How can a nanobody grip a patch of β-strands where backbone groups and greasy side chains lie right beside charged ones? Covering such a surface displaces water, so buried polar groups need new partners. This is the challenge at a site on RNA pyrophosphohydrolase from a Rhodospirillaceae bacterium.

Target: MVTDLYRSGVGIMLLNTERRILMGKRIGVESRAWQMPQGGIDECEDPQSAAVRELLEEVGTDKIEILGVSKSWLRYDLPGNMAATSWNGKYKGQRQKWFAMMFTGLDSDINLYTSEHPEFEEWAWMEPEKCLQEIIDFKKLLYRSVFKEFAKFLSS

Starting nanobody: DVQLVESGGGLVQAGGSLRVSCAASGRTDSLLAMGWFRQAPGKEREFVAAIYLDFGSTYYADSVKGRFTISRDSAKNTVYLQMNSLKPEDTAVYYCAARDSNRLGITRESSYYQYWGQGTQVTVSS

A model of the two together, with the target as the first chain:
């Protein structure tokens, strides 16, 4: 059975009331470091619980309302050199359930350093077009799929 | 273009239960969320509960958590508020409200809701 070609994870499209998307700049990455929060699903963990946990770990807040979840698992492939060095080369990429969330807190509630292993060193609210410009090339198709799936939250 | 009709209000003794419902009709295809607000005599309207129509996530005022449950009929744009363990303090006119996707917002803030019902009276006697 070839069900383990993609590592299972979640992604979070966190919106503010101006329809801008939270992006974080990954620590230690020099180019194309900006991304939406994401992470793996732990053993026996449902995707929604994983999304809230990853948000709390990476962004430091759970003041959100969930607007929706992607209907299917959305995939991206890793470049061959990255696939060879990730998870002993077991996976060719990731499959992710994506969650659209409304931020209900204040910008001051965002704290990138609540976890012992911070993921991000900066954050910003970005327009969708800017998100597509900033994300690493091999995730651009994934981000387009996410924005298509959640289009009703992005345009008036 | 969107009409909201509440039903199910009435008089109930403290500790009792009551279910109110709200049916949405008209141009409902863009509705994002529906919810309930209440207004007691001499008080400001306050948030009670809301549900996002697609995903089904629910949000409650602290004063009603564990006692009230909001739900919806997935085949219709109708929401229900099941009110258990009612207290005299729950006496109010209960208003159904709905919000479309024209403006993202927070379910507990009434200013984000464009459509309102006429209200239904709930009276809890001691």
């Amino acid at each position: 059975m070839v069900t383990d070609l993609y590592r299972s994870g979640v992604g979070i499209m966190l919106l503010n009331t101006e329809r801008r998307i939270l992006m974080g700049k990954r620590i230690g990455v020099e180019s194309r470091a900006w991304q939406m929060p994401q992470g793996g699903i732990d053993e026996c963990e449902d995707p929604q619980s994983a999304a809230v946990r990853e948000l709390l770990e990476e962004v430091g807040t759970d003041k959100i309302e969930i607007l929706g979840v992607s209907k299917s698992w959305l995939r991206y492939d890793l470049p061959g050199n990255m696939a060879a060095t990730s998870w002993n080369g077991k996976y060719k990429g990731q499959r992710q359930k994506w969650f659209a969330m409304m931020f209900t807190g204040l910008d001051s509630d965002i704290n990138l350093y609540t976890s012992e292993h911070p993921e991000f060193e900066e954050w910003a609210w970005m327009e969708p077009e800017k998100c597509l410009q900033e994300i690493i090339d091999f995730k651009k198709l994934l981000y387009r799929s996410v924005f298509k799936e959640f289009a009703k939250f992005l345009s008036s | 273009d969107v009409q909201l009709v509440e039903s199910g209000g009435g008089l109930v003794q403290a500790g009792g239960s009551l279910r109110v419902s709200c049916a949405a009709s008209g141009r409902t295809d863009s509705l994002l969320a529906m919810g309930w607000f209440r207004q007691a005599p001499g008080k400001e309207r306050e948030f009670v509960a809301a549900i996002y129509l697609d995903f089904g996530s629910t949000y409650y005022a602290d004063s009603v958590k564990g006692r009230f449950t909001i739900s919806r009929d997935s085949a219709k744009n109708t929401v229900y508020l099941q009110m258990n363990s009612l207290k005299p303090e729950d006496t109010a006119v209960y208003y159904c409200a709905a919000r479309d996707s024209n403006r993202l917002g927070i379910t507990r803030e009434s200013s984000y809701y464009q459509y309102w019902g006429q209200g239904t009276q709930v009276t809890v006697s001691s």

All structures and outcomes here are computational estimates, and none has been measured. Residues are numbered sequentially along each chain, without an antibody scheme. Every mutation is in the nanobody and is made on the baseline, the best design so far, which changes only when another outranks it.

Problem: In CDR2, Tyr52 hydrogen-bonds to target Glu65 and lies against it and Leu67. In CDR3, Ile106 touches target Thr104. What do Tyr52Lys and Ile106Phe do together?

Solution: The design ranks far lower, with no reliable placement on the target. Lysine might suit a glutamate, but losing the ring may cost more. Either mutation could be responsible.

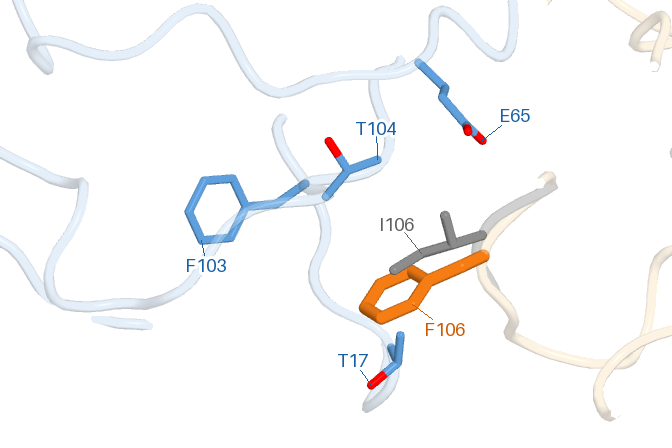
Ile106Phe, overlaid on the baseline pose near target Glu65 and Thr104, with the old side chain gray, the new orange and target residues blue. In every panel, a dashed line is a polar contact in that particular model; the description keeps to bonds found in a majority of the models.

Problem: CDR2's Phe55 contacts target Gln48, Ile66, Gly68 and Val69, while CDR3's Asn102 makes a backbone hydrogen bond to target Arg19. How do Phe55Val and Asn102Ser fare?

Solution: The pair scores above the baseline and is carried forward. Val55 gives up target Gln48 but gains Leu67, and Ser102 keeps the backbone bond. Compact valine may fit the strand better, though its effect is not isolated.

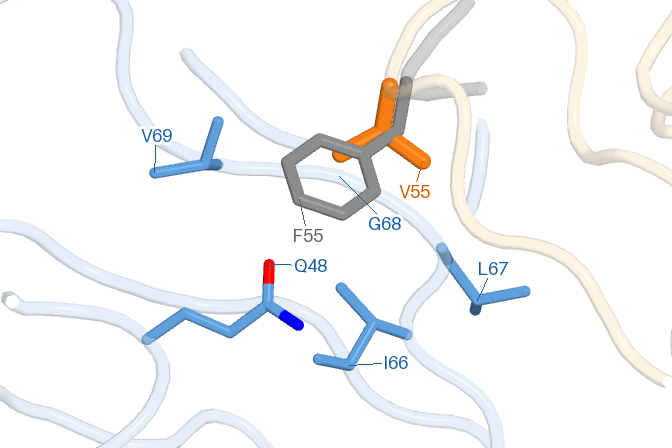
Phe55Val beside target Gln48 and Ile66 through Val69.

Problem: CDR2's Tyr59 rests against target Glu65 and hydrogen-bonds to the backbone of target Ile66. Can Tyr59Thr, which retains a hydroxyl, do this job?

Solution: It is predicted to diminish binding greatly. Thr59 makes no lasting contact, the nanobody shifts, and its Val55 loses target Leu67. Threonine is probably too short to reach the strand.

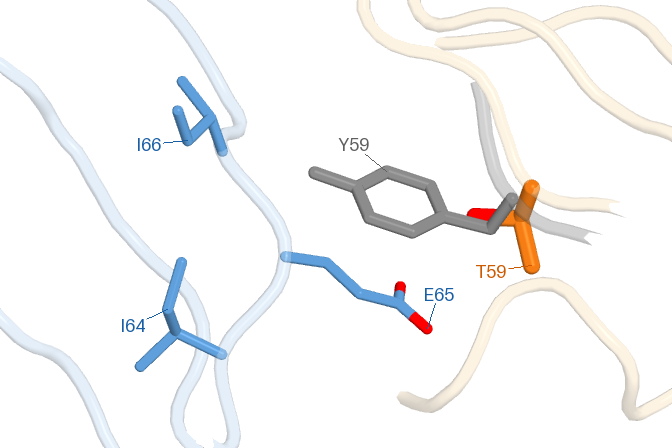
Tyr59Thr beside target Ile64, Glu65 and Ile66.

Problem: CDR3's Thr107 touches target Glu65, hydrogen-bonding through both backbone and side chain. What if Thr107Lys accompanies Tyr59Val, which replaces a ring lying against that glutamate?

Solution: This is a far poorer predicted binder, with an uncertain position. Any charge attraction apparently fails to repay the loss of two hydrogen-bonding side chains.

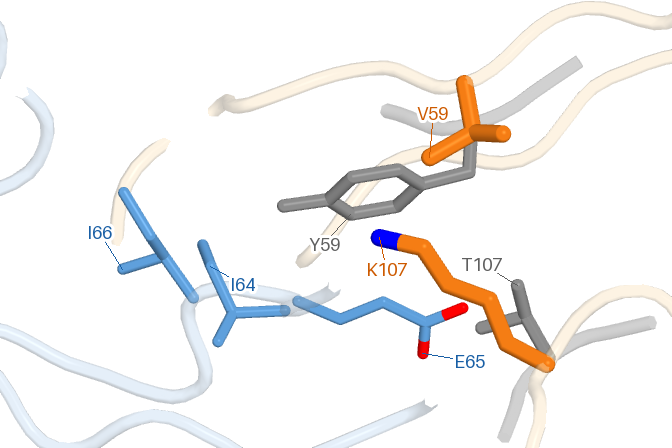
Thr107Lys and Tyr59Val near target Ile64, Glu65 and Ile66.

Problem: CDR2's Asp54 forms a salt bridge with target Lys152. What follows from Asp54Tyr plus Tyr59Arg, which swaps the ring beside target Glu65 for a positive charge?

Solution: The design scores far below the baseline and cannot be placed reliably. Removing the salt bridge, the Tyr59 contacts or both may explain this.

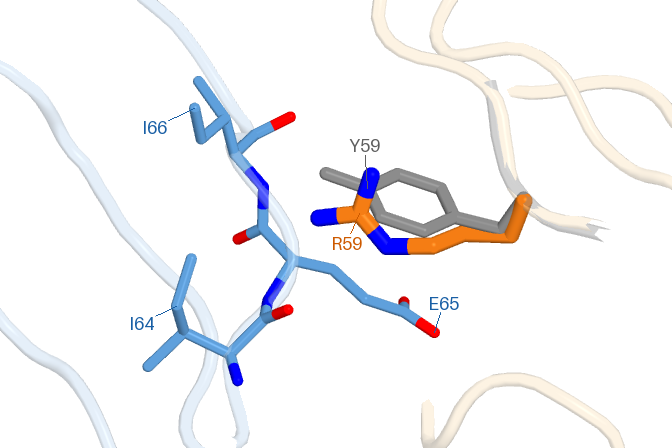
Tyr59Arg, overlaid on the baseline pose near target Ile64, Glu65 and Ile66.

Problem: Tyr52Asn shortens the side chain covering target Glu65 and Leu67, while Asp54Tyr removes the charge facing target Lys152. How does the pair rank?

Solution: It ranks far lower, and no convincing complex emerges. A tyrosine two positions along seemingly cannot make up for what these mutations remove.

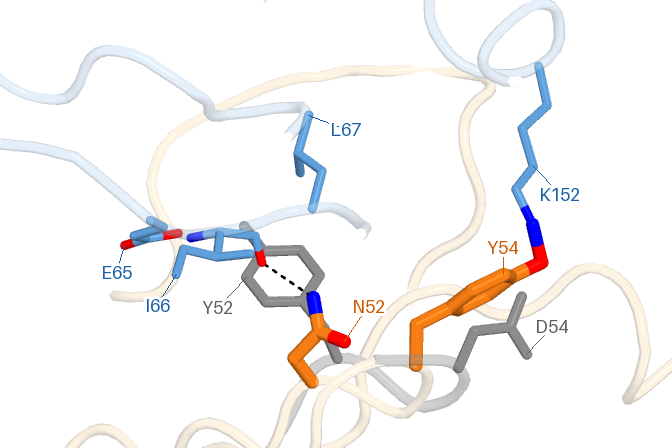
Tyr52Asn and Asp54Tyr with target Glu65, Leu67 and Lys152.

Problem: Tyr52 and Tyr59 hydrogen-bond to target Glu65 and Ile66, respectively. What happens when Tyr52Trp and Tyr59Phe keep both positions aromatic?

Solution: They are predicted to destabilize the complex severely. Trp52 preserves the old contacts, while Phe59 still touches target Glu65 but cannot bond to Ile66. This points to the missing hydroxyl, although tryptophan's bulk may contribute.

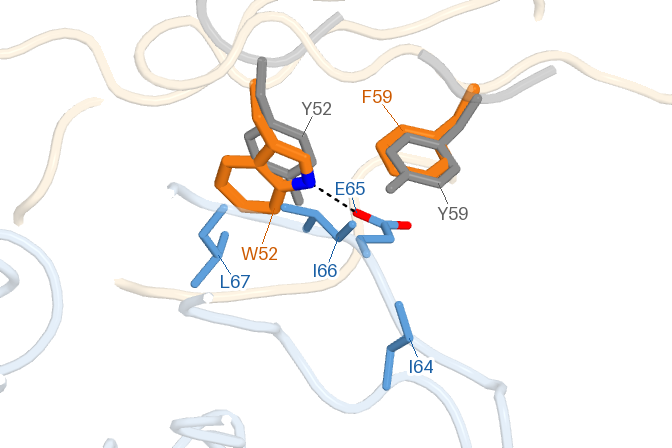
Tyr52Trp and Tyr59Phe along target Ile64 through Leu67.

Problem: Ser102 bonds to target Arg19 through its backbone. What does the more rigid Ser102Pro do?

Solution: It scores below the baseline. Pro102 touches target Ser156, but both it and neighbouring Ser101 lose their bonds to target Arg19. Proline lacks an amide hydrogen and restricts the backbone, so it probably reshapes this stretch.

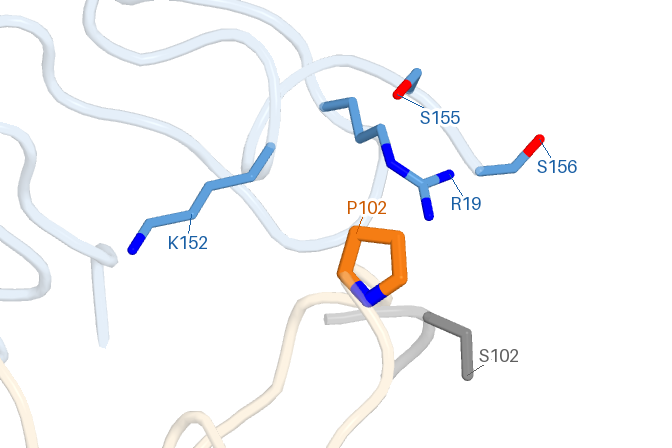
Ser102Pro near target Arg19 and Ser156.

Problem: Tyr59Glu puts a carboxylate where the ring meets target Glu65 and Ile66. How does the site respond?

Solution: Predicted binding diminishes sharply, and the nanobody finds no dependable orientation. Glutamate cannot replace tyrosine as a hydrogen-bond donor and likely repels target Glu65.

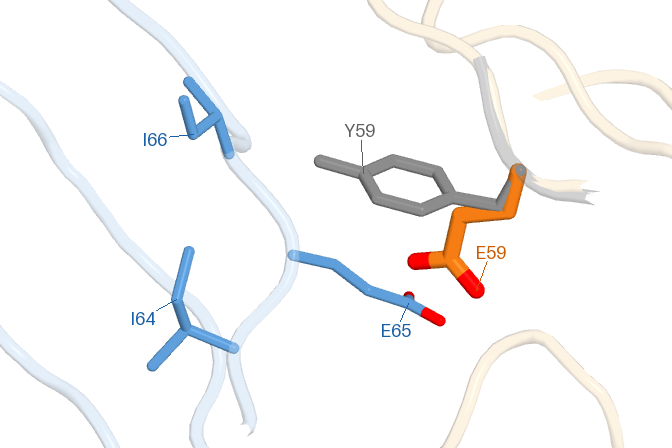
Tyr59Glu, overlaid on the baseline pose near target Ile64, Glu65 and Ile66.

Problem: Ile106 leans against target Thr104. What comes of making it small and polar with Ile106Ser?

Solution: The mutation is predicted to boost binding and joins the baseline. Ser106 trades that contact for a hydrogen bond to target Glu65. A carboxylate partly shielded from water plausibly benefits from another donor.

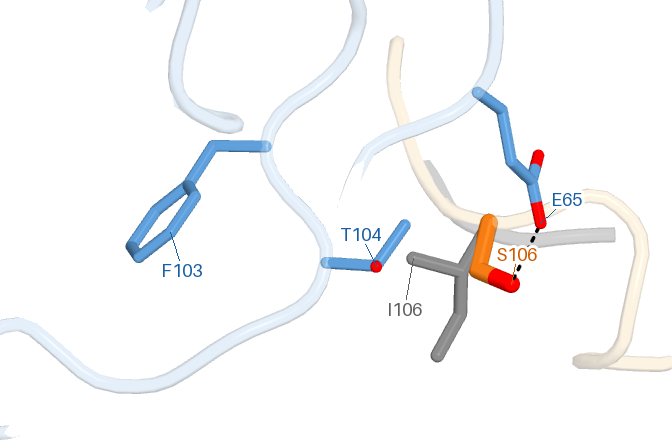
Ile106Ser with target Glu65, Phe103 and Thr104.

Problem: CDR3's Ser101 makes a backbone bond to target Arg19, and Thr107 touches and bonds to target Glu65. What if Ser101Thr adds a methyl group while Thr107Ser removes one?

Solution: The design ranks about level, so the baseline stays. The hydrogen bonds persist, Thr101 gains contact with target Phe153, and Ser107 loses its packing against target Glu65. These changes may be minor or may cancel.

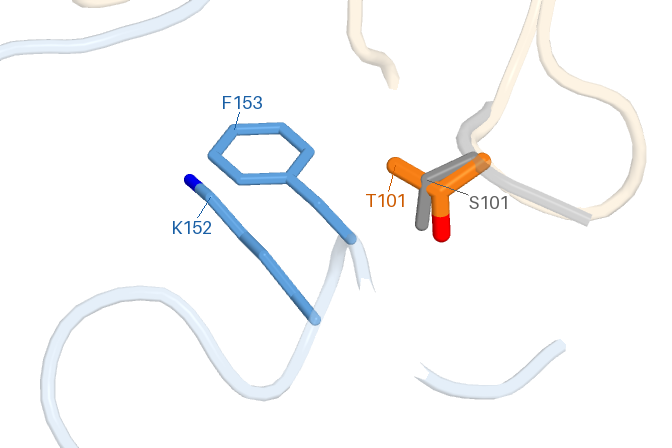
Ser101Thr near target Lys152 and Phe153.

Problem: What does Ser101Thr do alone, at the same backbone link to target Arg19?

Solution: The ranking is again essentially unchanged, and the mutation is not kept. The bond survives, and touching target Phe153 apparently adds little. By comparison, the methyl of Thr107 also seems dispensable.

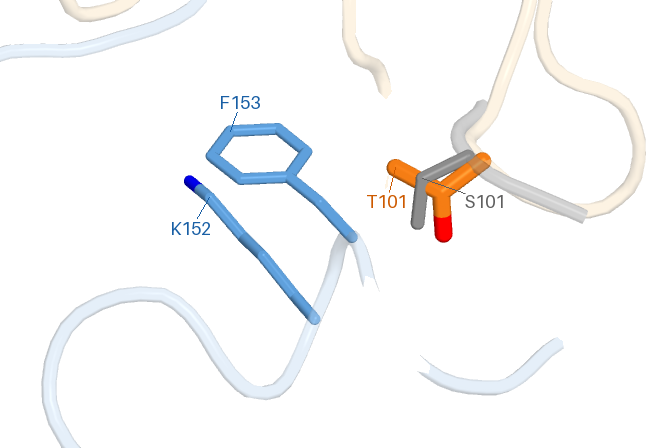
Ser101Thr beside target Lys152 and Phe153.

Problem: CDR1's Leu32 contacts target Phe153, and Val55 spans target Ile66 through Val69. How do Leu32Thr and Val55Leu fare?

Solution: They make a poorer predicted binder. Thr32 has no persistent partner, Leu55 loses target Leu67 and Val69, and Ser102 no longer bonds to target Arg19. Poorer hydrophobic fit at either position could be the cause.

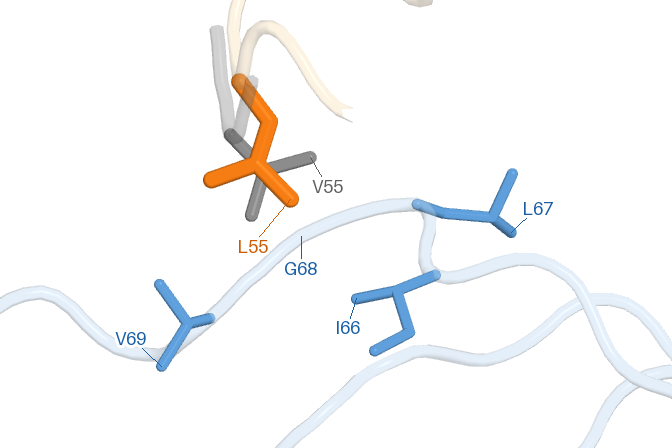
Val55Leu along target Ile66 through Val69.

Problem: CDR3's Gly105 only grazes target Thr17, Glu65 and Met102. What if Gly105Phe adds a ring there while Tyr59Asn removes the one at target Glu65 and Ile66?

Solution: The design ranks lower. Phe105 meets target Thr17, and Asn59 touches target Glu65 without bonding to Ile66. The binder's Leu32 also loses target Phe153. The added contact apparently does not cover these losses.

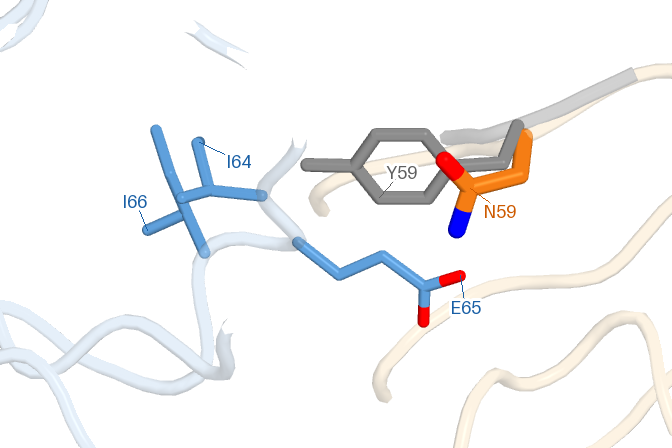
Tyr59Asn beside target Ile64, Glu65 and Ile66.

Problem: Ser106 hydrogen-bonds to target Glu65. What does Ser106Tyr, with its hydroxyl on a large ring, do?

Solution: It is predicted to destabilize the complex. Tyr106 contacts target Thr17, Met102 and Thr104 but loses the bond to Glu65. As with isoleucine, packing here seems worth less than that bond.

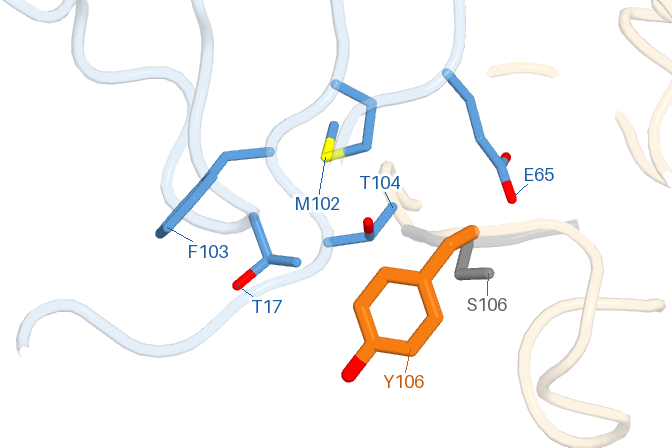
Ser106Tyr among target Thr17, Glu65, Met102 and Thr104.

Problem: Tyr52 covers target Glu65 and Leu67, and Ser101 bonds to target Arg19. How do Tyr52Gln and Ser101Glu score?

Solution: They fall far below the baseline. Gln52 merely brushes the target strand. Glu101 keeps its backbone bond to target Arg19 without gaining a salt bridge, while Ser102 loses its own bond. Both mutations may contribute.

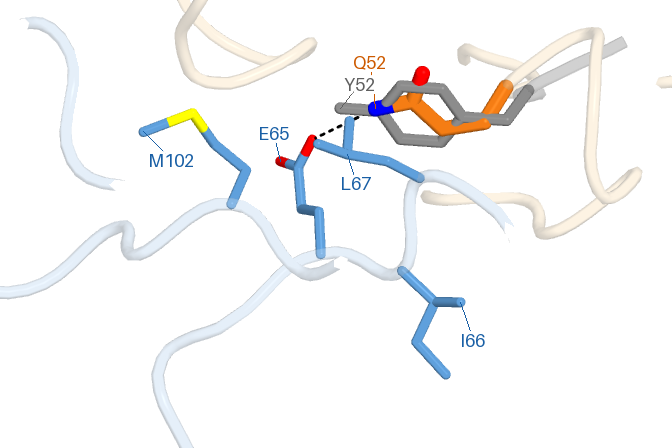
Tyr52Gln near target Glu65, Ile66, Leu67 and Met102.

Problem: Val55 lies along target Ile66 through Val69, and CDR3's Leu104 nestles among target Leu15, Arg19 and Met102. What results from Val55Phe with Leu104Gln?

Solution: The design ranks far lower, with no trustworthy binding geometry. Since the starting nanobody accommodates Phe55, a polar amide in leucine's greasy niche is the likelier cause, though it is not tested alone.

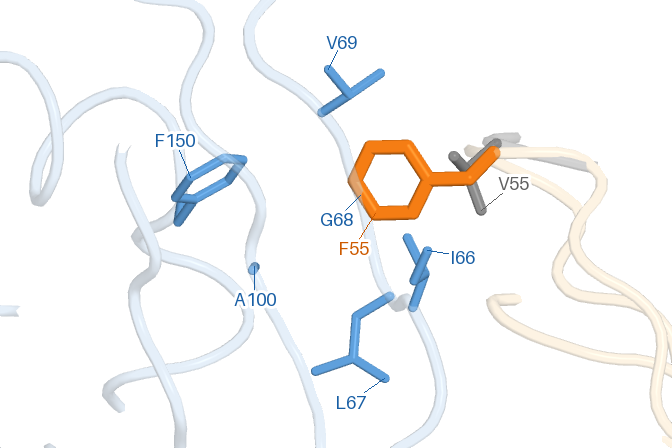
Val55Phe, overlaid on the baseline pose near target Ile66 through Val69.

The best design overall carries Phe55Val, Asn102Ser and Ile106Ser. It ranks far higher than the start, and its interface is predicted with confidence.

Final nanobody: DVQLVESGGGLVQAGGSLRVSCAASGRTDSLLAMGWFRQAPGKEREFVAAIYLDVGSTYYADSVKGRFTISRDSAKNTVYLQMNSLKPEDTAVYYCAARDSSRLGSTRESSYYQYWGQGTQVTVSS

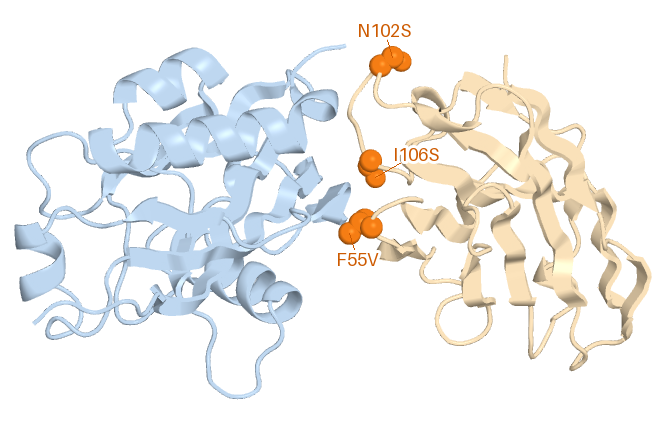
The final complex, with the target pale blue, the binder pale orange and the side chains that differ from the start as orange spheres.

The predictions favor a binder that surrounds target Glu65 with neutral hydrogen-bond donors: Tyr52, a small Ser106, and threonine or serine at 107. The binder's Ser57 and Tyr59 engage the backbone of target Ile66, and Tyr59 appears to need both its reach and its hydroxyl. Around this polar centre, the favored hydrophobic residues are Val55 along the target strand, Leu104 against target Leu15 and Met102, and Leu32 against target Phe153. Binder positions 101 and 102 hold target Arg19 through their backbones, and serine suits both.

The same predictions argue against replacing Tyr59, or putting proline at 102 or bulk at 106. Replacing Tyr52, enlarging Val55, making Leu32 or Leu104 polar, and adding positive charges around target Glu65 also look unfavorable, although that evidence comes only from paired mutations.